# Editing a minibinder against a bacterial CENP-V/GFA domain-containing protein

Target: MIAATCHCGAVRVEVPRKPRSLTNCNCSICRRYGTLWAYYKASEVRVSAAPGATSDYAWGDRRLRFVRCNICACITHWEHILPAASSRVGVNARNFEPESLGPVRIRLLDGASTWKYLG

Starting binder: GKLSKATRMAIMADLDELLEARRRFGLSEEAIDARLRETAESFGLSEEERRELRRLFEDLFAQ

Predicted structure:
């Protein structure tokens, strides 16, 4: 397992392998968070935090929640509010130590308008 | 569409994987339909939203 932590260490997210690529989405929320998403099936991601250590944000169709640490405010991941067996988690890859991931391809996603990966 | 942009971003991760798999392995129409159903179930899509998902997928292939 490879671990990411928020800045203060209160929230830990573990994944089974290095991601093949990271998504840099330019939609309004992702642009403001500055996040890079690594995607995994929810069943292969382990999130460790004390009760009450996190808060979330959801809006619109309220299908997803964006989770943050209550102490340092780092965005740790997004997840389905009502997950199914095949549901994925988006892990904020900025919370990995760079050496634990090594070089990883970053793909730009135009989530703001065209819904296409660019270049 | 009725889907939020955050939901669309997450759906695009599923669709991108499906597009890549089709390109690399030549998936049958049955396999593609099954994968789209999984996405629709994962997000709890209504019938209208499932039609939107299919339109989005077709648009991506038209390119």
């Amino acid at each position: 397992m490879i671990a990411a932590t928020c800045h203060c260490g209160a929230v830990r997210v573990e994944v089974p392998r290095k991601p093949r690529s990271l998504t840099n989405c330019n939609c309004s929320i992702c642009r403001r968070y500055g996040t890079l998403w690594a995607y995994y099936k929810a069943s292969e991601v382990r999130v460790s935090a004390a009760p009450g250590a996190t808060s979330d944000y959801a809006w619109g169709d309220r299908r997803l929640r964006f989770v943050r640490c209550n102490i340092c405010a780092c965005i740790t991941h997004w997840e389905h509010i009502l997950p199914a067996a095949s549901s994925r988690v988006g892990v904020n890859a900025r919370n990995f130590e760079p050496e634990s991931l090594g070089p990883v391809r970053i793909r730009l996603l135009d989530g703001a308008s065209t819904w296409k990966y660019l270049g | 569409g009725k889907l939020s942009k955050a939901t669309r971003m997450a759906i695009m991760a599923d669709l991108d994987e499906l597009l890549e798999a089709r390109r690399r392995f030549g998936l049958s129409e049955e396999a593609i339909d099954a994968r789209l159903r999984e996405t629709a179930e994962s997000f709890g899509l209504s019938e209208e939203e499932r039609r939107e998902l299919r339109r989005l997928f077709e648009d991506l292939f038209a390119q």

All structures and binding changes here are computed predictions, not measurements.

## Helix 2 and the following loop

Design 1 makes Glu41Val + Leu45Glu in the starting binder, our first template (the best design so far). Glu41 only grazes target Ala84, and Leu45 target Arg63. What the pair does to predicted binding is weaken it greatly. Neither new residue holds a contact, and backbone hydrogen bonds to target Asp61 and His80 disappear. Leu45 may support the binder's own fold.

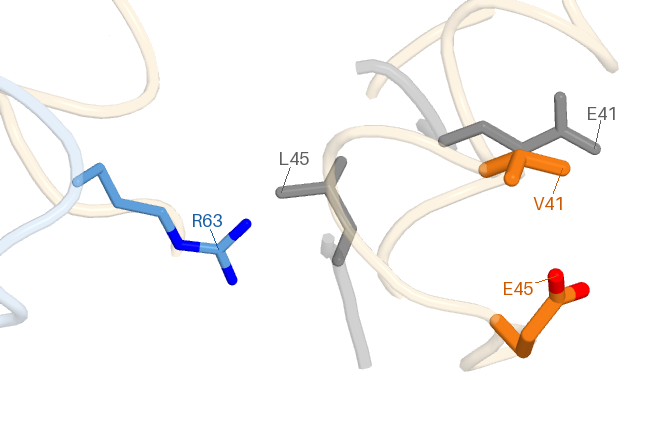
Glu41Val + Leu45Glu near target Arg63, with old side chains gray, new ones orange and target residues blue. Each close-up shows one of several predicted models, with close polar atoms joined by dashes; the text goes by what most predictions agree on, which may be fewer bonds.

Design 2 is Arg24Lys + Glu38Lys. Arg24 has no stable target contact, and Glu38 brushes target Ser86. Following these edits, modelled binding is essentially unaltered, and the template stays. The lysines are just as peripheral, which probably explains why even a charge reversal is tolerated.

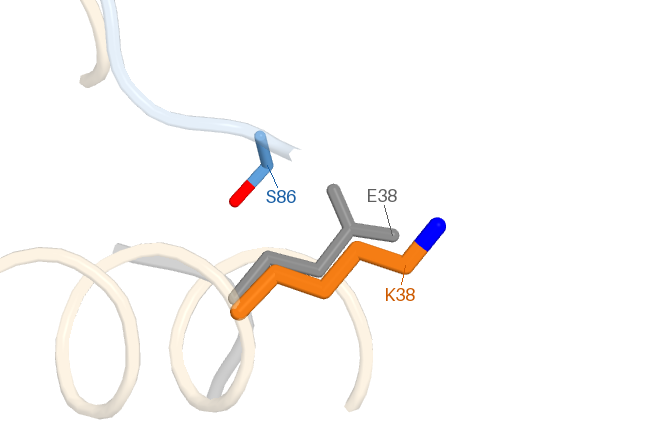
Glu38Lys beside target Ser86.

Design 3 is Met12Leu + Gly44Asp + Gln63Tyr. Met12 lies against target Leu109 and Tyr117, Gly44's backbone bonds to target Arg63, and Gln63 hydrogen-bonds to target Lys116. With these edits, predicted affinity falls. Leu12 trades target Tyr117 for Trp115, Asp44 keeps the backbone bond, and Tyr63 loses its partner. Either lost contact could contribute.

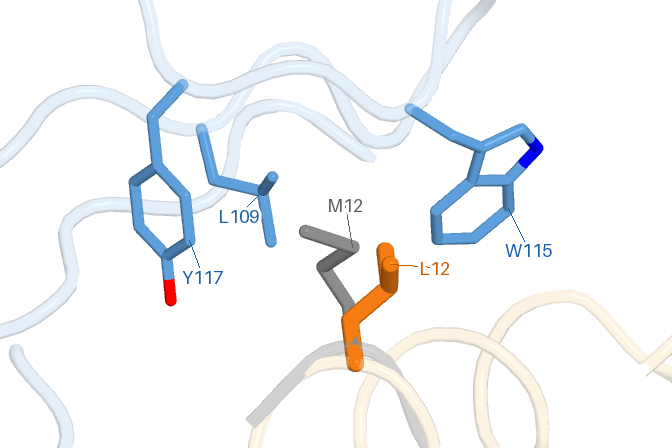
Met12Leu among target Leu109, Trp115 and Tyr117.

Design 4 is Asp14Leu + Phe43Tyr. Asp14 forms a salt bridge with target Arg88, while Phe43 rests against target Arg63 and His80. The model suggests these edits may render the binder less potent than the template. Tyr43 keeps those contacts, but Leu14 meets target Ser86 instead and the binder shifts. The missing salt bridge is a plausible cause.

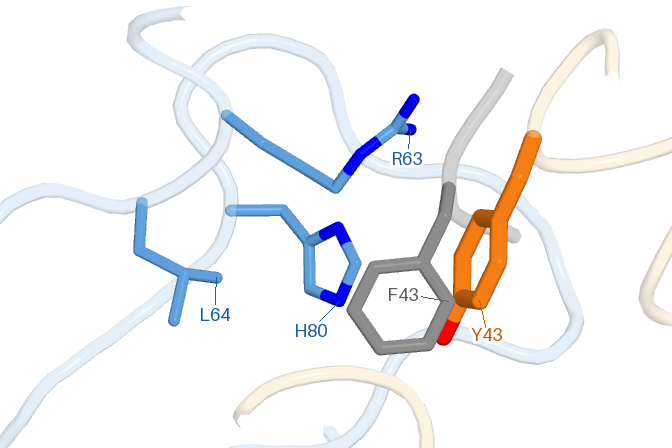
Phe43Tyr with target Arg63, Leu64 and His80.

## Along helix 1

Design 5 is Leu3Ala + Asp16Gln + Glu17Trp. Leu3 skims target Asp61 and Arg63, while Asp16 and Glu17 form salt bridges with target Arg107 and Arg88, respectively. The predicted effect is to weaken binding sharply. Ala3 loses contact, Gln16 hydrogen-bonds to target Ser21 and Arg107, and Trp17 leans on target Lys41 and Arg88 in a shifted pose. Neutral contacts seem poor substitutes for the two charge pairs.

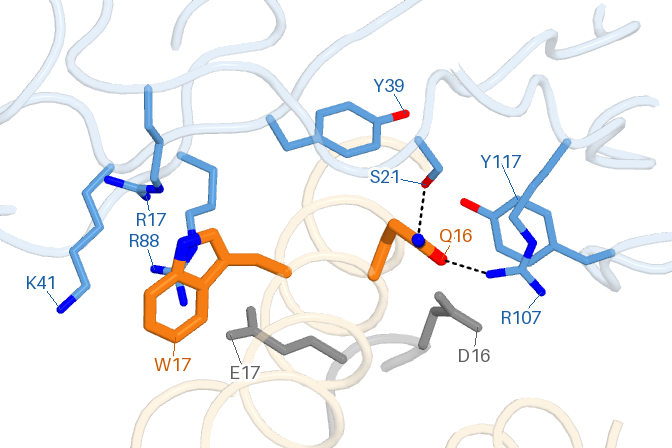
Asp16Gln + Glu17Trp with target residues including Ser21, Lys41, Arg88 and Arg107.

Design 6 is Ala6Pro + Arg8Thr. Ala6 touches target Trp59 and Phe66, and Arg8 touches target Trp115. Following these edits, computed binding is enhanced, and this becomes the template. Pro6 retains target Trp59 and Thr8 retains Trp115. Binder Met9 trades target Cys25 and Trp37 for Trp115, and binder Ala10 gains target Leu64. Proline often suits a helix's first turn and may help seat this one, although neither edit is tested alone.

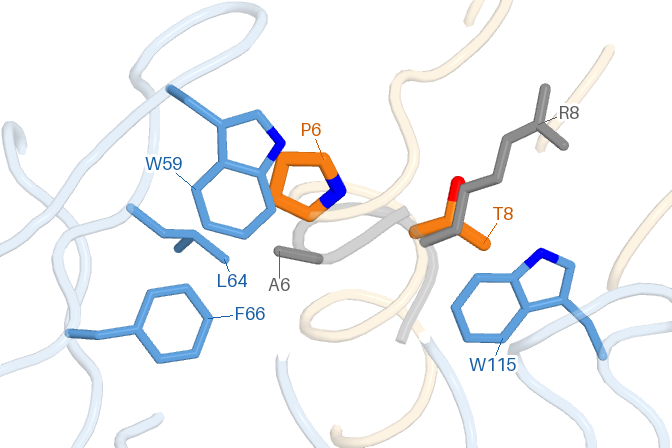
Ala6Pro + Arg8Thr with target Trp59, Leu64, Phe66 and Trp115.

Design 7 is Met9Val + Leu56Phe + Gln63Thr. Met9 reaches target Phe66, Trp78 and Trp115, Leu56 also meets that Trp115, and Gln63 contacts target Lys116 and Tyr117. With these edits, expected affinity falls steeply. Phe56 keeps its partner, Thr63 disengages, and Val9 touches only target Cys25. Valine is probably too short to span the aromatic cluster as flexible methionine does.

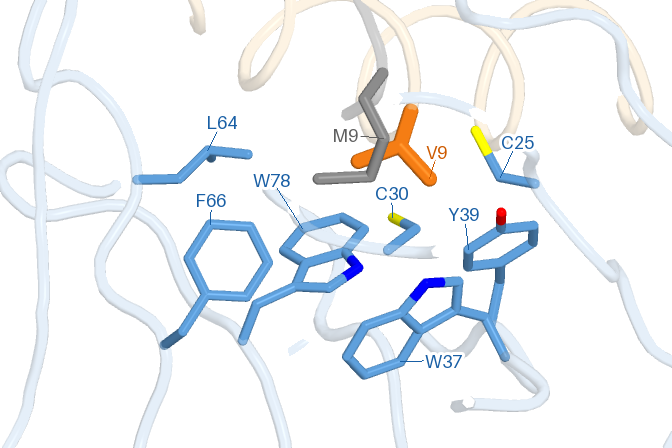
Met9Val amid target residues including Cys25, Phe66 and Trp78.

Design 8 is Thr7Asp + Leu45Trp. Thr7 hydrogen-bonds to target Asp61 and lies against target Arg63, which Leu45 grazes. These edits may render the binder far less potent, by prediction. The model cannot place it reliably, so new contacts are unknown. Repulsion from target Asp61 and crowding by the tryptophan are both possible.

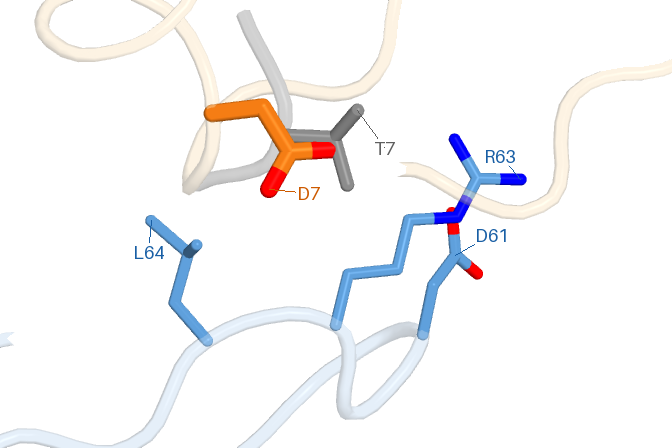
Thr7Asp with target Asp61, Arg63 and Leu64.

Design 9 is Asp16Asn + Glu17Phe + Leu60Tyr. In this template Asp16 pairs with target Arg107 and Glu17 with target Arg20, while Leu60 brushes target Trp115 and Lys116. What the edits do to modelled binding is weaken it. Asn16 and Tyr60 hydrogen-bond to target Arg107, and Phe17 meets target Tyr39 and Arg88. As in design 5, neutral contacts apparently fail to repay two lost salt bridges.

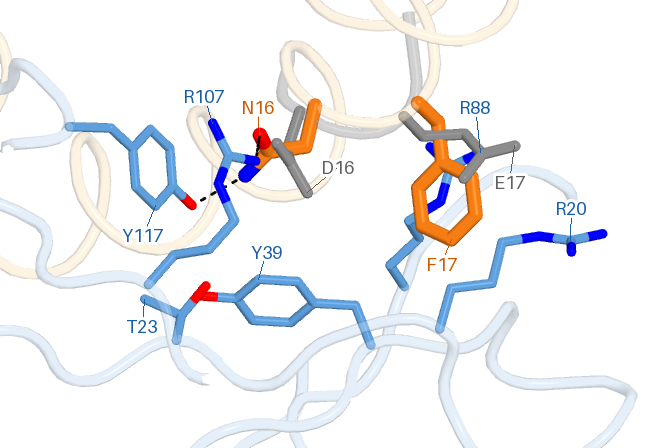
Asp16Asn + Glu17Phe with target residues including Arg20, Tyr39, Arg88 and Arg107.

Design 10 is Lys5Glu + Glu20Asp + Ser46Asp. Lys5 hydrogen-bonds to the target backbone at Gly111 and Ala112, Glu20 hardly reaches target Arg20, and Ser46 has no lasting contact. Following these edits, predicted binding is enhanced, and all three join the template. Glu5 hydrogen-bonds to target Ser28's side chain and backbone while nestling against target Cys27 and Trp115. Asp20 forms a salt bridge with target Arg20, and Asp46 stays free. The gain likely comes from position 5, position 20 or both.

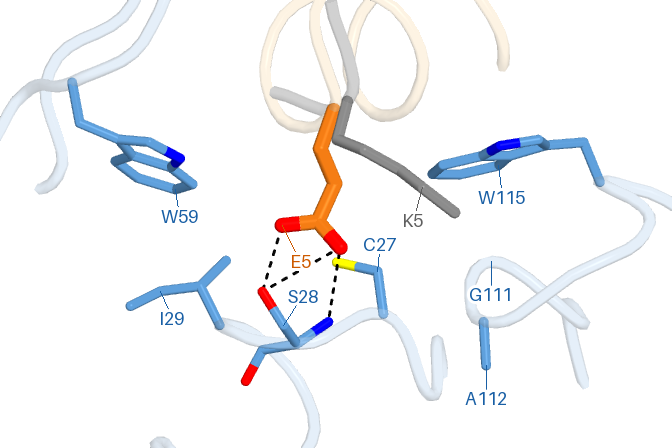
Lys5Glu with target residues including Cys27, Ser28, Gly111, Ala112 and Trp115.

## Helix 2, outer face and contact end

Design 11 is Glu30Ala + Arg37Glu, at positions with no steady partner on the target. With these edits, computed affinity stays about where it was, and the template is kept. The replacements also stay clear of the target, presumably why they matter little.

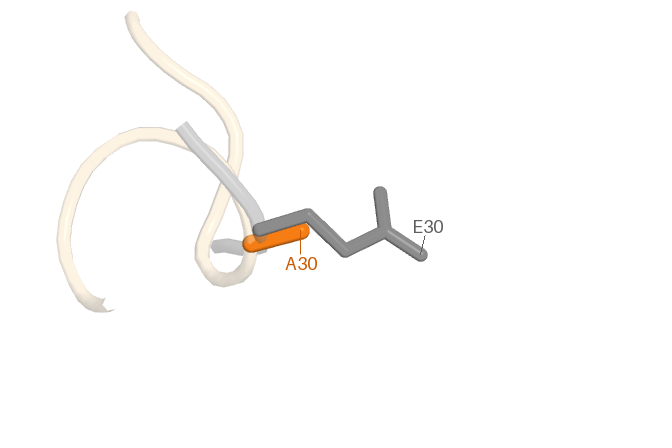
Glu30Ala, with no target residue near enough to draw.

Design 12 is Phe43Val + Leu45Val. Phe43 sits against target Arg63 and His80, and Leu45 skims that arginine. The pair may render the binder less potent in the model. Val43 keeps its backbone bond and packing with target Arg63 but loses His80, while binder Met9 and Ala10 leave target Trp78. The ring's reach may help seat both helices, though Val45 could share the blame.

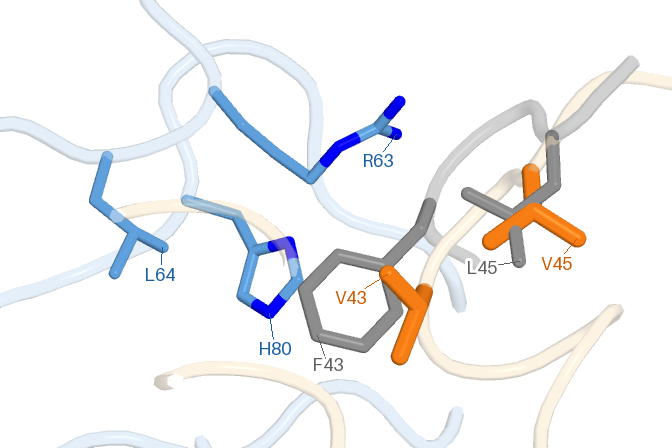
Phe43Val + Leu45Val with target Arg63, Leu64 and His80.

## The aromatic patch and its charged rim

Design 13 is Glu5Ile + Ala13Ser + Gly44Val. Glu5 bonds to target Ser28, Ala13 faces target Tyr39 and Trp78, and Gly44's backbone bonds to target Arg63. Their predicted effect is to weaken binding. Ser13 keeps its neighbours and adds target Arg88, but Ile5 cannot make the serine hydrogen bonds and Val44 loses the backbone bond. Those polar losses probably matter, and branched valine may distort the loop.

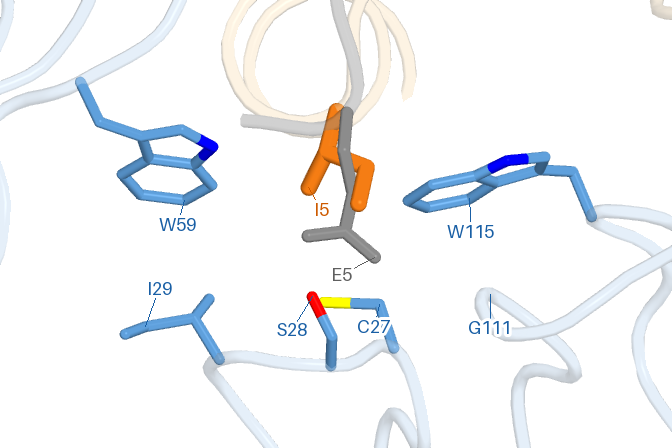
Glu5Ile with target residues including Cys27, Ser28, Trp59 and Trp115.

Design 14 is Ala13Arg + Glu49Asp. Ala13 touches target Tyr39 and Trp78, and Glu49, on helix 3, pairs with target Arg63. Following these edits, modelled binding is reduced. Asp49 preserves the salt bridge, whereas Arg13 loses target Trp78 and lands near target Arg88 and Arg107. Repulsion among the arginines is the likely cost.

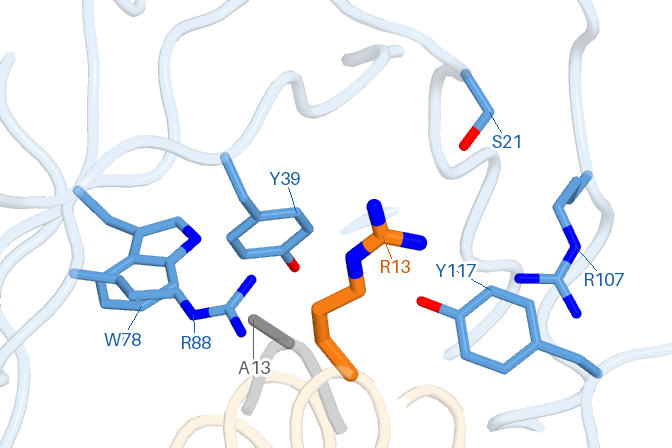
Ala13Arg with target residues including Tyr39, Trp78, Arg88 and Arg107.

Design 15 is Asp20Tyr + Phe43Gln. Asp20 pairs with target Arg20, and Phe43 covers target Arg63 and His80. With these edits, predicted affinity falls. Tyr20 merely rests against its arginine, and Gln43 retains only the backbone bond to target Arg63. A salt bridge and aromatic packing vanish together, so either could be responsible.

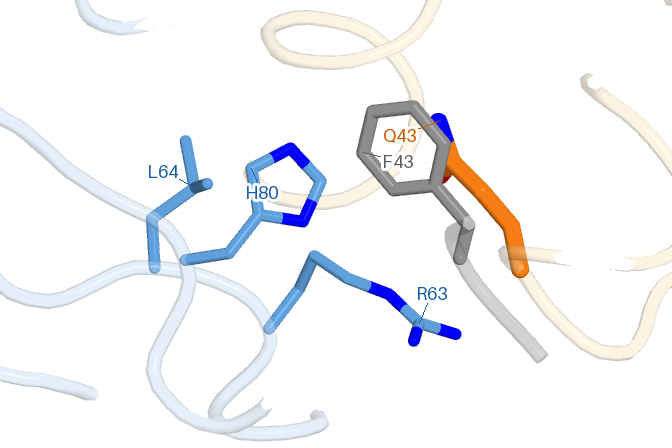
Phe43Gln with target Arg63, Leu64 and His80.

Design 16 is Ala10Leu + Arg24Trp + Glu49Lys. Ala10 fits against target Leu64 and Trp78, Arg24 lies near the like-charged target Arg20, and Glu49 pairs with target Arg63. These edits may render the binder far less potent, according to the model. Leu10 adds target Arg63 and His80, and Trp24 meets target Arg20, but Lys49 loses the bridge and binder Glu5 leaves target Ser28. Leucine may wedge helix 1 out of position despite its added contacts.

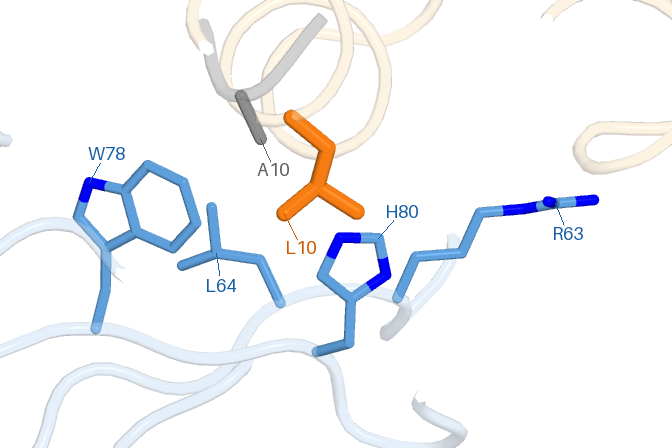
Ala10Leu among target Arg63, Leu64, Trp78 and His80.

Design 17 is Thr7Val + Asp14Glu + Glu49Ile. Thr7 hydrogen-bonds to target Asp61, while Asp14 and Glu49 bridge to target Arg88 and Arg63. What the edits do to expected binding is weaken it greatly. Val7 lacks the bonding hydroxyl, Glu14 only brushes its arginine, and Ile49 disengages. The losses probably add up, and position 14 suggests that length matters as well as charge.

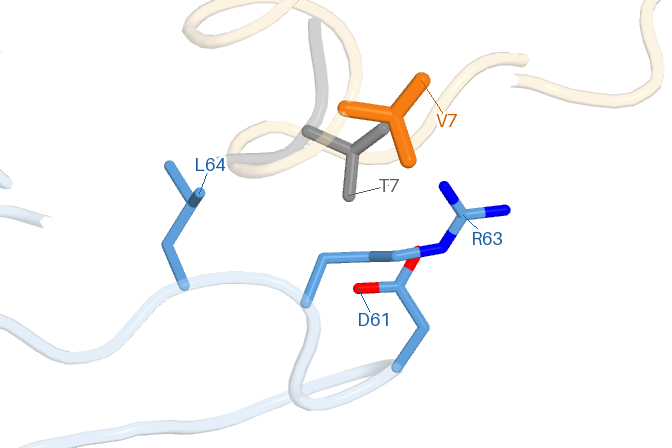
Thr7Val with target Asp61, Arg63 and Leu64.

Design 18 is Asp16Thr + Ser42Gly + Glu49Lys. Asp16 pairs with target Arg107, Ser42 lightly touches the target around His80 and Ser87, and Glu49 pairs with target Arg63. Following these edits, computed binding is reduced. Thr16 contacts target Tyr39 and hydrogen-bonds to target Tyr117, while Gly42 and Lys49 hold no contact. The loss of both salt bridges is the simplest explanation.

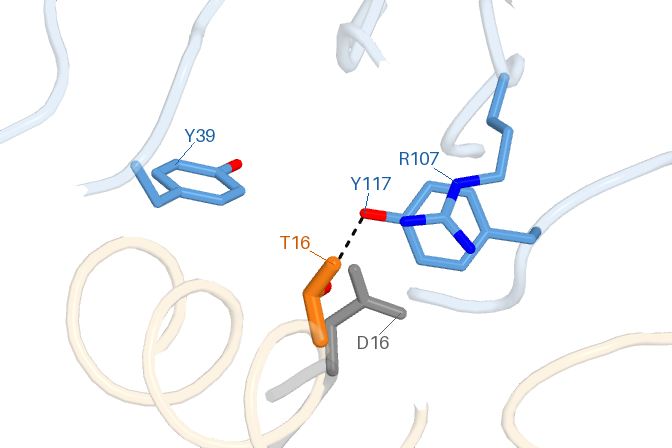
Asp16Thr with target Tyr39, Arg107 and Tyr117.

## The whole interface

The best is design 10, carrying Lys5Glu + Ala6Pro + Arg8Thr + Glu20Asp + Ser46Asp. It is predicted to bind far better than the start, with a confidently modelled interface.

Final binder: GKLSEPTTMAIMADLDELLDARRRFGLSEEAIDARLRETAESFGLDEEERRELRRLFEDLFAQ

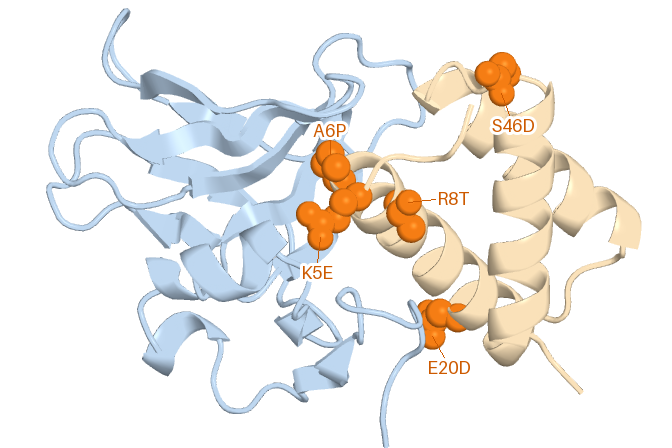
The final complex, with the target pale blue, the binder pale orange and side chains that differ from the start as orange spheres.

The predictions favor a helix 1 whose nonpolar face fits the target's aromatic patch: long, flexible Met9, small Ala10 and Ala13, and Met12 alongside, with Pro6 and Thr8 near the helix's start. Binder Phe43 and Gly44 provide a second foothold at target Arg63 and His80.

Around that core, they favor acids facing arginines: binder Asp14 to target Arg88, Asp16 to target Arg107, Glu17 and Asp20 to target Arg20, and Glu49 to target Arg63. They also favor hydrogen bonds from Glu5 to target Ser28 and from Thr7 to target Asp61.

Because the edits come in groups, single-position rules remain inferences. Binder positions 30, 37 and 38 look tolerant. The predictions argue against neutralizing or reversing the bridging acids, shortening Met9, enlarging Ala10, putting a positive charge at position 13, removing Phe43's ring or replacing Leu45.